Sixteen Steps Toward a Group III Truncated Hemoglobin

The target is a bacterial group III truncated hemoglobin, a member of a family of small heme-binding proteins related to the globins. The sequence used here may be one domain of it.

Target sequence: MSGASAPAHRGRDLDDRVEITEFVTRFYRAIAQDDQFHRYFHTIANVDWHAHTLDLADFWTAVLLGEPHQHAVETIEAHRWLHDTEPFDDNLFELWVEILDATLDGGWNGPMTESARRRGRGLAWAMAKRLTGHTPRRTP

The site is a mostly helical surface with two characters. One part is greasy, with Leu56, Phe59, Trp60, Val63, Ile76, Leu123 and Met127 among its side chains. Another is strongly basic, with Arg118, Arg119, Lys129 and Arg130. A loop from Arg80 to Phe88 borders the site.

The starting binder is an 80-residue minibinder. Its first helix sets acidic residues against the basic patch, its second lays mostly hydrophobic ones over the greasy part, and a loop leads on to a third.

Starting binder: NEETEEEREERKARLTKLVIEIFEDVIEQWKEEDDLDDPDNRQALINYLYFVLNFLSMFLPGVDVEAAQEFIEDVREELQ

The two are predicted to dock like this:
Amino acid sequence: MSGASAPAHRGRDLDDRVEITEFVTRFYRAIAQDDQFHRYFHTIANVDWHAHTLDLADFWTAVLLGEPHQHAVETIEAHRWLHDTEPFDDNLFELWVEILDATLDGGWNGPMTESARRRGRGLAWAMAKRLTGHTPRRTP
Amino acid sequence: NEETEEEREERKARLTKLVIEIFEDVIEQWKEEDDLDDPDNRQALINYLYFVLNFLSMFLPGVDVEAAQEFIEDVREELQ
């Protein structure tokens, strides 16, 4: 009837910096293009997207591969340029997870890919719980 | 519209407490899922806490970043 789906053979794992950088590039590009994240674009649009993506790739690489991150303090101070605080939308963290999952599913497979999924989902869960009072949830 | 100094200090304390609570939730997730006897996993956790702080300070201006960094360094020391 339907053909057997191919196994997930096309995806490489997120086990080196090249793959992690491509994931970060695709993920944050998708966030930047999303209408609900659009109100944050004002600040992001004033940032060199290439340099910002490289900083985020450094963080993700350090998280996933366990390597020392030599610029953590400098990076934290530089990112204080976002001064226009918006109220957190209850949807924001659910949308972030949806984009995370879609990006990972679209390009990668393997234990490091599942680690990235866990870390991203775990962060979204913790932030939603503490900042909105609710964990990411289905539509009522 | 405008915060008094007292309101600003109260908001700073509240936001900083939220950030530390998020750190604690993340640490618990890692303790349940990862072998923290492995120094690479300990380094990855510390890297992740700094990533979280960087991310949250973008959306929560007013967090006491120094206090949050001190918390992360205390975690690093405890894990050693």
């Amino acid at each position: 009837m339907s053909g057997a789906s191919a196994p997930a053979h096309r995806g490489r794992d997120l086990d080196d910096r090249v793959e992690i950088t491509e994931f970060v590039t695709r993920f944050y590009r998708a966030i930047a293009q999303d209408d609900q994240f659009h109100r944050y674009f004002h600040t992001i649009a004033n940032v060199d997207w290439h340099a910002h993506t490289l900083d985020l790739a450094d963080f993700w690489t350090a998280v996933l591969l366990g390597e020392p991150h030599q610029h953590a303090v400098e990076t934290i101070e530089a990112h204080r340029w976002l001064h226009d605080t918006e109220p957190f939308d209850d949807n924001l963290f659910e949308l972030w997870v949806e984009i995370l999952d879609a990006t990972l599913d679209g390009g990668w497979n393997g234990p490091m890919t599942e680690s990235a999924r866990r870390r991203g989902r775990g962060l979204a869960w913790a932030m939603a719980k503490r900042l909105t009072g609710h964990t990411p949830r289905r539509t009522p | 519209n405008e915060e008094t100094e007292e309101e600003r200090e109260e908001r700073k304390a509240r936001l900083t407490k939220l950030v530390i609570e998020i750190f604690e939730d993340v640490i618990e997730q890692w303790k349940e899922e990862d072998d923290l006897d492995d120094p690479d996993n300990r380094q990855a956790l510390i890297n992740y806490l700094y990533f979280v702080l960087n991310f949250l300070s973008m959306f929560l201006p007013g967090v006491d970043v120094e206090a949050a960094q001190e918390f992360i360094e205390d975690v690093r020391e405890e894990l050693q």

All structures and outcomes here are computed, not measured, so experiments could show different binding effects. Each step tried two replacements together on the incumbent, the best design so far.

1. The replacements were E21G, on the binder's first helix, and N54Y, on its second. For binding to the target, the pair was predicted to be inconsequential, and the incumbent stayed. Glu21 had lain against the target's Arg130; glycine kept only a backbone hydrogen bond to it. Asn54 had touched the target's Phe59 and Ile76, while Tyr54 reached further, covering Leu56 and His79 as well and hydrogen bonding to His52. The lost acidic side chain may have offset what the larger aromatic ring gained.

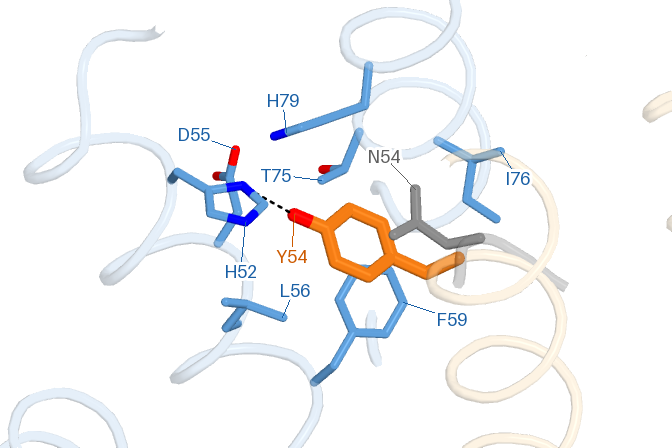
Close-up of N54Y on the binder, with the old side chain in gray, the new one in orange and the target's His52, Phe59 and Ile76 among the residues in blue. Throughout, dashed lines are the polar contacts of just the one model drawn; the text counts only contacts that most of the models share.

2. The replacements were L18I, on the first helix, and M58P, near the end of the second. It seems from the predictions that this variant would bind the target about as strongly as the incumbent, which was kept. Ile18 still packed against the target's Arg130 and added Leu131. Met58 had only grazed His79 and Trp81 of the target, whereas Pro58 settled against Ile44 and His52. Leucine and isoleucine are similar in size and greasiness, which probably explains the calm at position 18.

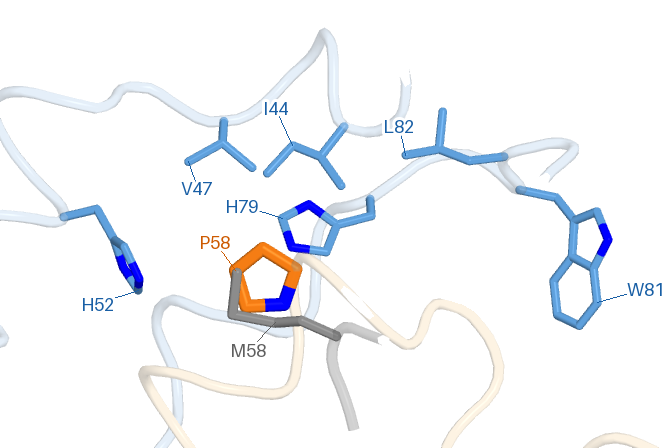
Close-up of M58P on the binder, near the target's Ile44, His52, His79 and Trp81.

3. The replacements were F55I and F59M, both on the second helix. Predicted binding with the pair held level, and the incumbent was retained. Phe55 had packed on the target's Met127; the smaller Ile55 made only light contact with Met127 and Leu123. Phe59 had rested on the target's Tyr40 and Phe88, and Met59 kept Phe88 while picking up Phe93 and Met127. Both newcomers are hydrophobic, so the character of the surface was preserved, which may be why little changed.

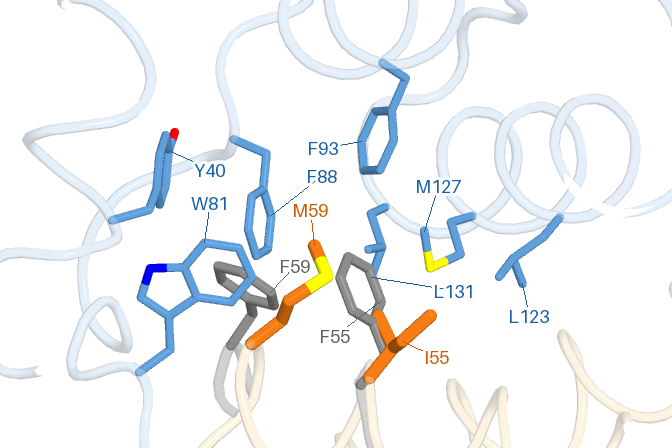
Close-up of F55I and F59M on the binder, near the target's Tyr40, Phe88, Leu123 and Met127.

4. The replacements were E33P, near the end of the first helix, and F51L, on the second. For target binding, the model judged the two together inconsequential, so the incumbent stood. Glu33 had formed a salt bridge with the target's Arg118, and Pro33 had no steady contact at all. Leu51 kept Phe51's packing on the target's Phe59 and Trp60 and also touched Val63. Leucine is smaller than phenylalanine but just as suited to greasy neighbors, a likely reason that position 51 accepted it.

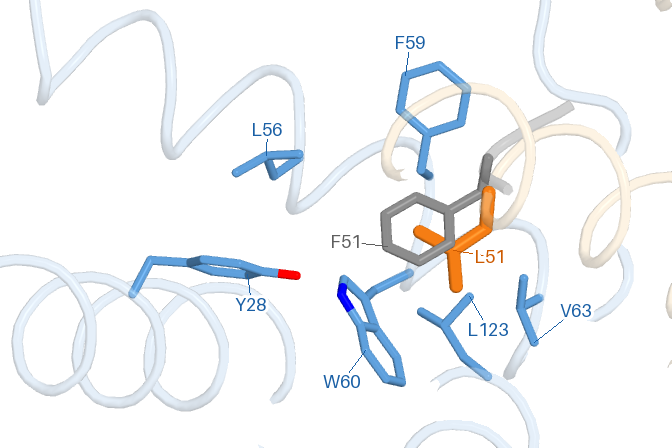
Close-up of F51L on the binder, near the target's Phe59, Trp60 and Val63.

5. The replacements were W30A, on the first helix, and Y48T, on the second. It seems that this variant would bind about as strongly as the incumbent, by prediction, and the incumbent was not replaced. Trp30 had packed on the target's Arg119, a contact that Ala30 lost. Tyr48 had packed on the target's Val63 and Arg119, with its side chain hydrogen bonded to the backbone of Arg119; Thr48 touched only Leu123. So much lost contact would suggest a penalty, and the contacts do not explain why none was predicted.

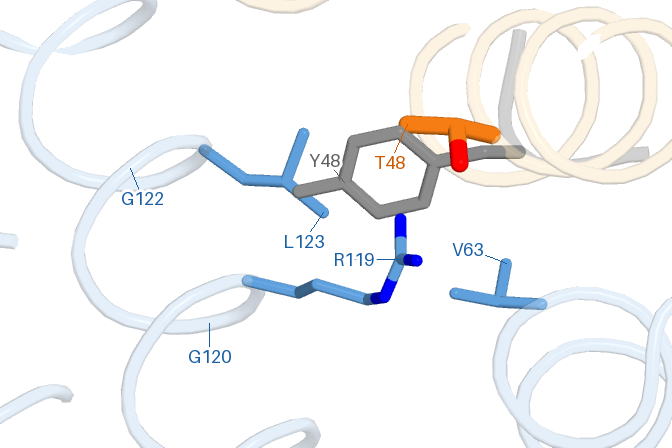
Close-up of Y48T on the binder, near the target's Val63, Arg119 and Leu123.

6. The replacements were I22W, on the first helix, and M58I, near the end of the second. Predicted binding with the pair worsened greatly, and the incumbent was kept. Ile22 had been tucked against the target's Ala126, Met127 and Arg130, while Met58 had made only faint contact with His79 and Trp81. The model could not place the new variant reliably, so there are no new contacts to compare. Tryptophan is far bulkier than isoleucine and may not have fitted at position 22, but the step does not separate the two replacements.

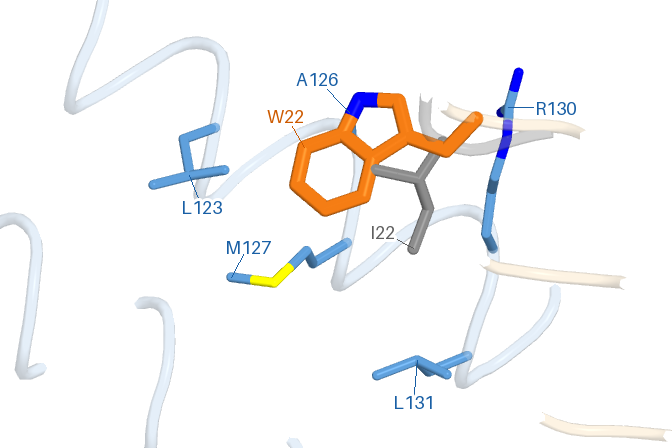
Close-up of I22W on the binder, near the target's Ala126, Met127 and Arg130.

7. The replacements were V52A and N54Y, both on the second helix. For binding to the target, the pair was predicted to be beneficial, and it was carried forward as the new incumbent. Val52 had packed on the target's Leu123, which the smaller Ala52 only brushed. Tyr54 replaced Asn54's contacts with a broader set: His52, Leu56, Phe59, Thr75, Ile76 and His79 of the target, including a hydrogen bond to His52. An aromatic ring with a polar hydroxyl plausibly suits this mix of greasy residues and histidines. Still, N54Y had made no difference alongside E21G, so the gain cannot be assigned to it alone.

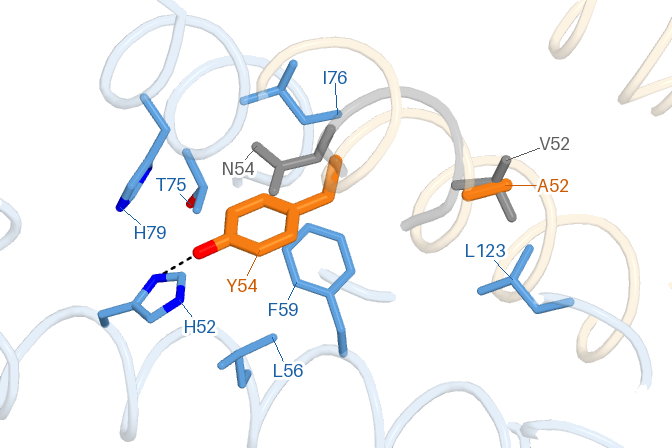
Close-up of V52A and N54Y on the binder, near the target's His52, Phe59, Ile76 and Leu123.

8. The replacements were D40K, on the second helix, and V63L, in the loop after it. It seems that this variant would bind the target more strongly than the incumbent, according to the model, and it took over that role. Asp40 had made no steady contact; Lys40 packed on the target's Gly66. Val63 had made a backbone hydrogen bond to the target's Arg80, while Leu63 only skimmed Arg80 and Trp81. Swapping a negative charge for a positive one may have helped near the target's acidic Glu67, though neither replacement was tested alone.

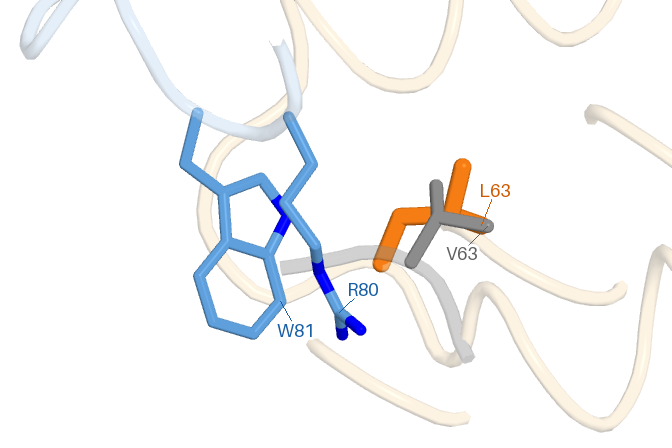
Close-up of V63L on the binder, near the target's Arg80 and Trp81.

9. The replacements were L18I and E21G, both on the first helix. Predicted binding with the two held steady, and the incumbent remained. Ile18 packed on the target's Arg130 just as Leu18 had. Glu21 had both packed on Arg130 and formed a salt bridge with it, and Gly21 scarcely touched it. The binder's Asp25 also pairs with Arg130, so the lost charge at position 21 may have been partly redundant.

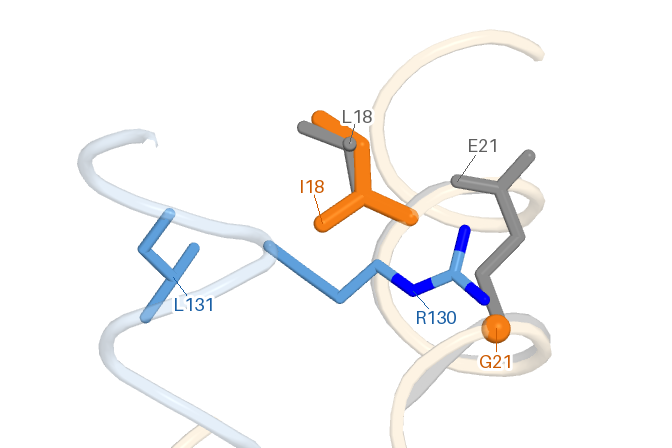
Close-up of L18I and E21G on the binder, near the target's Arg130 and Leu131.

10. The replacements were F55Y and M58Q, both on the second helix. For binding, the model rated this pair inconsequential, and the incumbent stayed in place. Tyr55 kept Phe55's packing on the target's Leu56 and Leu123 and added a hydrogen bond to Tyr28. Gln58 kept the backbone hydrogen bonds to the target's Leu82 and His83, with its side chain now against His79 and Leu82. Tyrosine keeps the aromatic ring of phenylalanine, which probably accounts for the easy exchange at position 55.

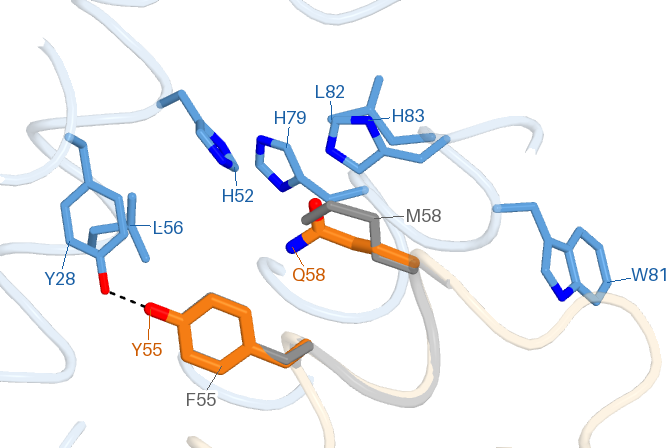
Close-up of F55Y and M58Q on the binder, near the target's Tyr28, Leu56, His79 and Leu82.

11. The replacements were N47V and L56W, both on the second helix. It seems that the variant would bind far less strongly than the incumbent, by prediction, and it was set aside. Asn47's side chain had hydrogen bonded to the backbone of the target's Ala62 and Glu67. Val47 still packed on Ala62 and Val63, and touched His69, but its side chain cannot hydrogen bond. Trp56 kept Leu56's contact with the target's Met127 and added Leu123. The lost hydrogen bonds are a likely cause, yet the bulk of Trp56 could also have contributed.

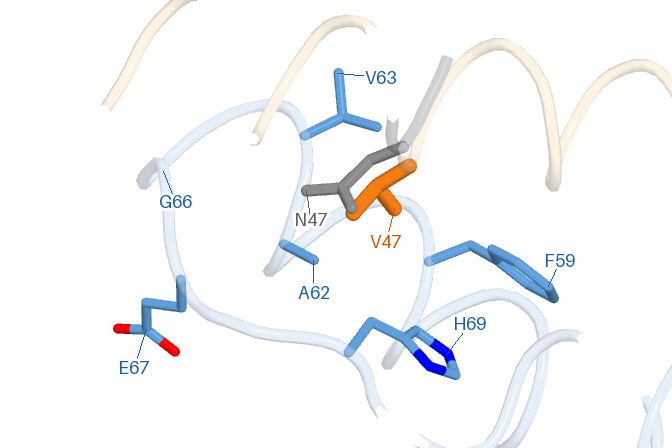
Close-up of N47V on the binder, near the target's Ala62, Val63, Glu67 and His69.

12. The replacements were M58Q, near the end of the second helix, and P61S, in the loop beyond it. Predicted binding with the pair held, leaving the incumbent unchanged. Met58 had packed on the target's Leu82 and His83 and hydrogen bonded to them through its backbone; Gln58 touched only His79. Pro61 had packed on the target's Asp84, and Ser61 made slight contact with Thr85. The contacts lost here apparently counted for little, though they do not show why.

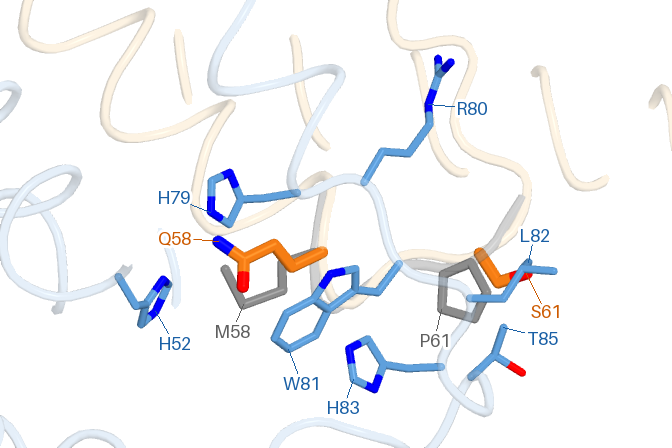
Close-up of M58Q and P61S on the binder, near the target's His79, Leu82, His83 and Thr85.

13. The replacements were F51L and L53M, both on the second helix. For target binding, the predictions made the pair inconsequential, and the incumbent was kept. Leu51 held on to the target's Phe59, Trp60 and Val63 and gained Leu123. Met53 packed on the target's Ile76, as Leu53 had. Each exchange put one hydrophobic side chain in place of another, which fits the level result.

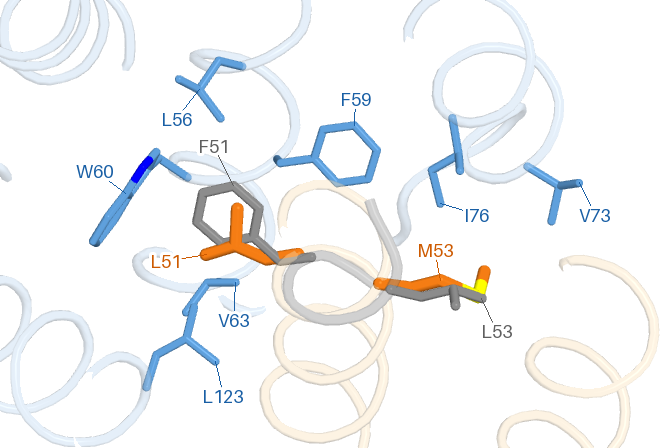
Close-up of F51L and L53M on the binder, near the target's Phe59, Trp60, Val63 and Ile76.

14. The replacements were Y48P, within the second helix, and P61A, in the following loop. It seems that this variant would bind far less strongly than the incumbent, as modelled, and the incumbent stayed. Tyr48 had packed on the target's Val63, Arg119 and Leu123, with side-chain hydrogen bonds to the backbone of the last two, and Pro61 had touched Asp84. The new variant had no dependable predicted placement on the target. Proline tends to disrupt the middle of a helix, so Y48P is the likelier culprit, although P61A was not tested separately.

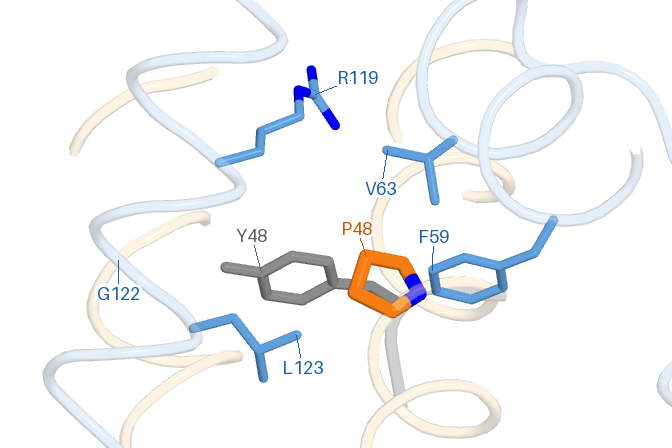
Close-up of Y48P on the binder, near the target's Val63, Arg119 and Leu123.

15. The replacements were Y48L and F59I, both on the second helix. Predicted binding with this pair held, and the incumbent was retained. Leu48 kept the packing on the target's Val63 and Leu123 but lost Arg119 and the hydrogen bonds. Ile59 kept Phe88 of the target and gave up His83 and Pro87. Both new side chains are hydrophobic, which may have been enough to preserve the fit.

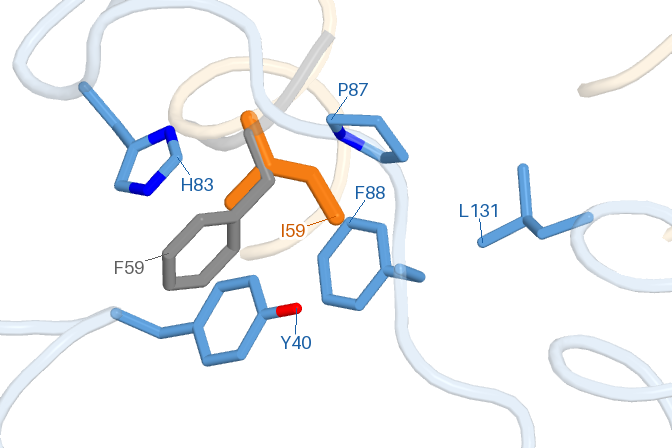
Close-up of F59I on the binder, near the target's His83, Pro87 and Phe88.

16. The replacements were Q29D, on the first helix, and F59R, at the end of the second. For binding to the target, the model found the pair inconsequential, and the incumbent stood. Gln29 had only grazed the target's Gly122, Trp125 and Ala126, and Asp29 had no steady contact. Arg59 kept packing on Phe88, added Asp84, and hydrogen bonded through its side chain to the backbone of Tyr40, Asp84 and Glu86. Those polar contacts may have made up for the lost aromatic ring.

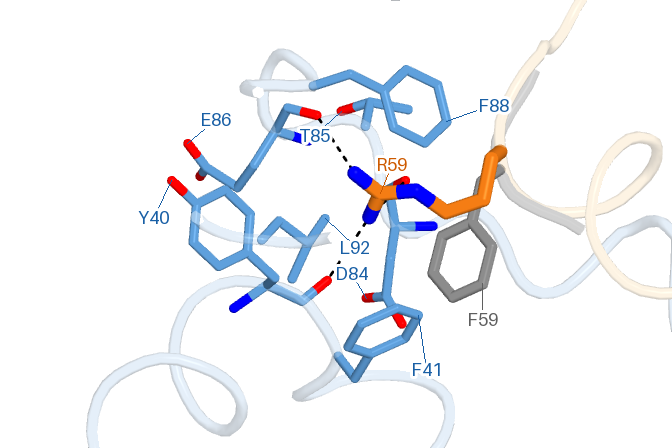
Close-up of F59R on the binder, near the target's Tyr40, Asp84, Glu86 and Phe88.

The overall best was therefore the design from step 8, which carries V52A, N54Y, D40K and V63L and was predicted to bind better than the starting binder.

Final binder: NEETEEEREERKARLTKLVIEIFEDVIEQWKEEDDLDDPKNRQALINYLYFALYFLSMFLPGLDVEAAQEFIEDVREELQ

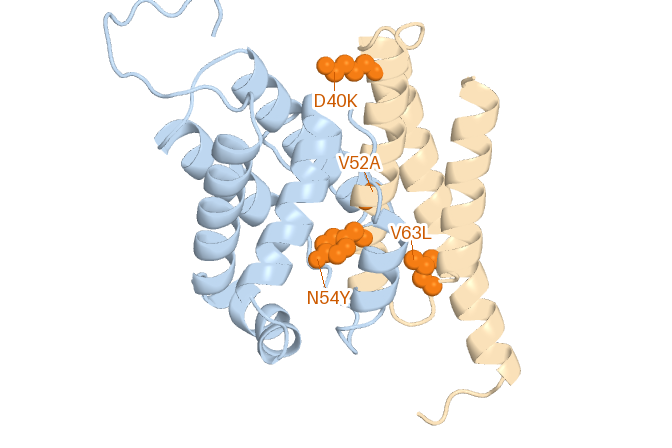
The whole final complex, with the target in pale blue, the binder in pale orange and the side chains that differ from the start as orange spheres.

What does this target want from a binder? The predictions favor a second helix that covers the greasy surface. Positions 51, 53 and 55 want hydrophobic side chains, but the exact one seems flexible: leucine served at 51, methionine at 53, and isoleucine or tyrosine at 55. Position 59 was more permissive still, accepting methionine, isoleucine and even arginine.

At position 54, tyrosine is favored for its reach across His52, Phe59 and Ile76 of the target, with the caution that it was predicted to help only when paired with V52A. Lysine at 40 and leucine at 63 also arrived together, so their shares of the gain remain unknown.

Asparagine at 47 looks worth keeping for its hydrogen bonds to the target's backbone, though its loss was tested only alongside L56W. Isoleucine at 22 is best left alone too, since tryptophan there coincided with a collapse in predicted binding. Position 48 tolerated threonine and leucine, which makes proline within that helix the thing to avoid. Proline was accepted nearer the helix ends, at 33 and 58.

Facing the target's basic patch, acidic residues make chemical sense, and Asp25 and Asp34 supply them in the final model, but neither was ever replaced. Glu21 appears dispensable, as do the side chains of Trp30 and Glu33, at least in the pairs tried. For further designs, the predictions favor preserving the hydrophobic cover and Asn47, and testing the replacements at 40, 52, 54 and 63 one at a time.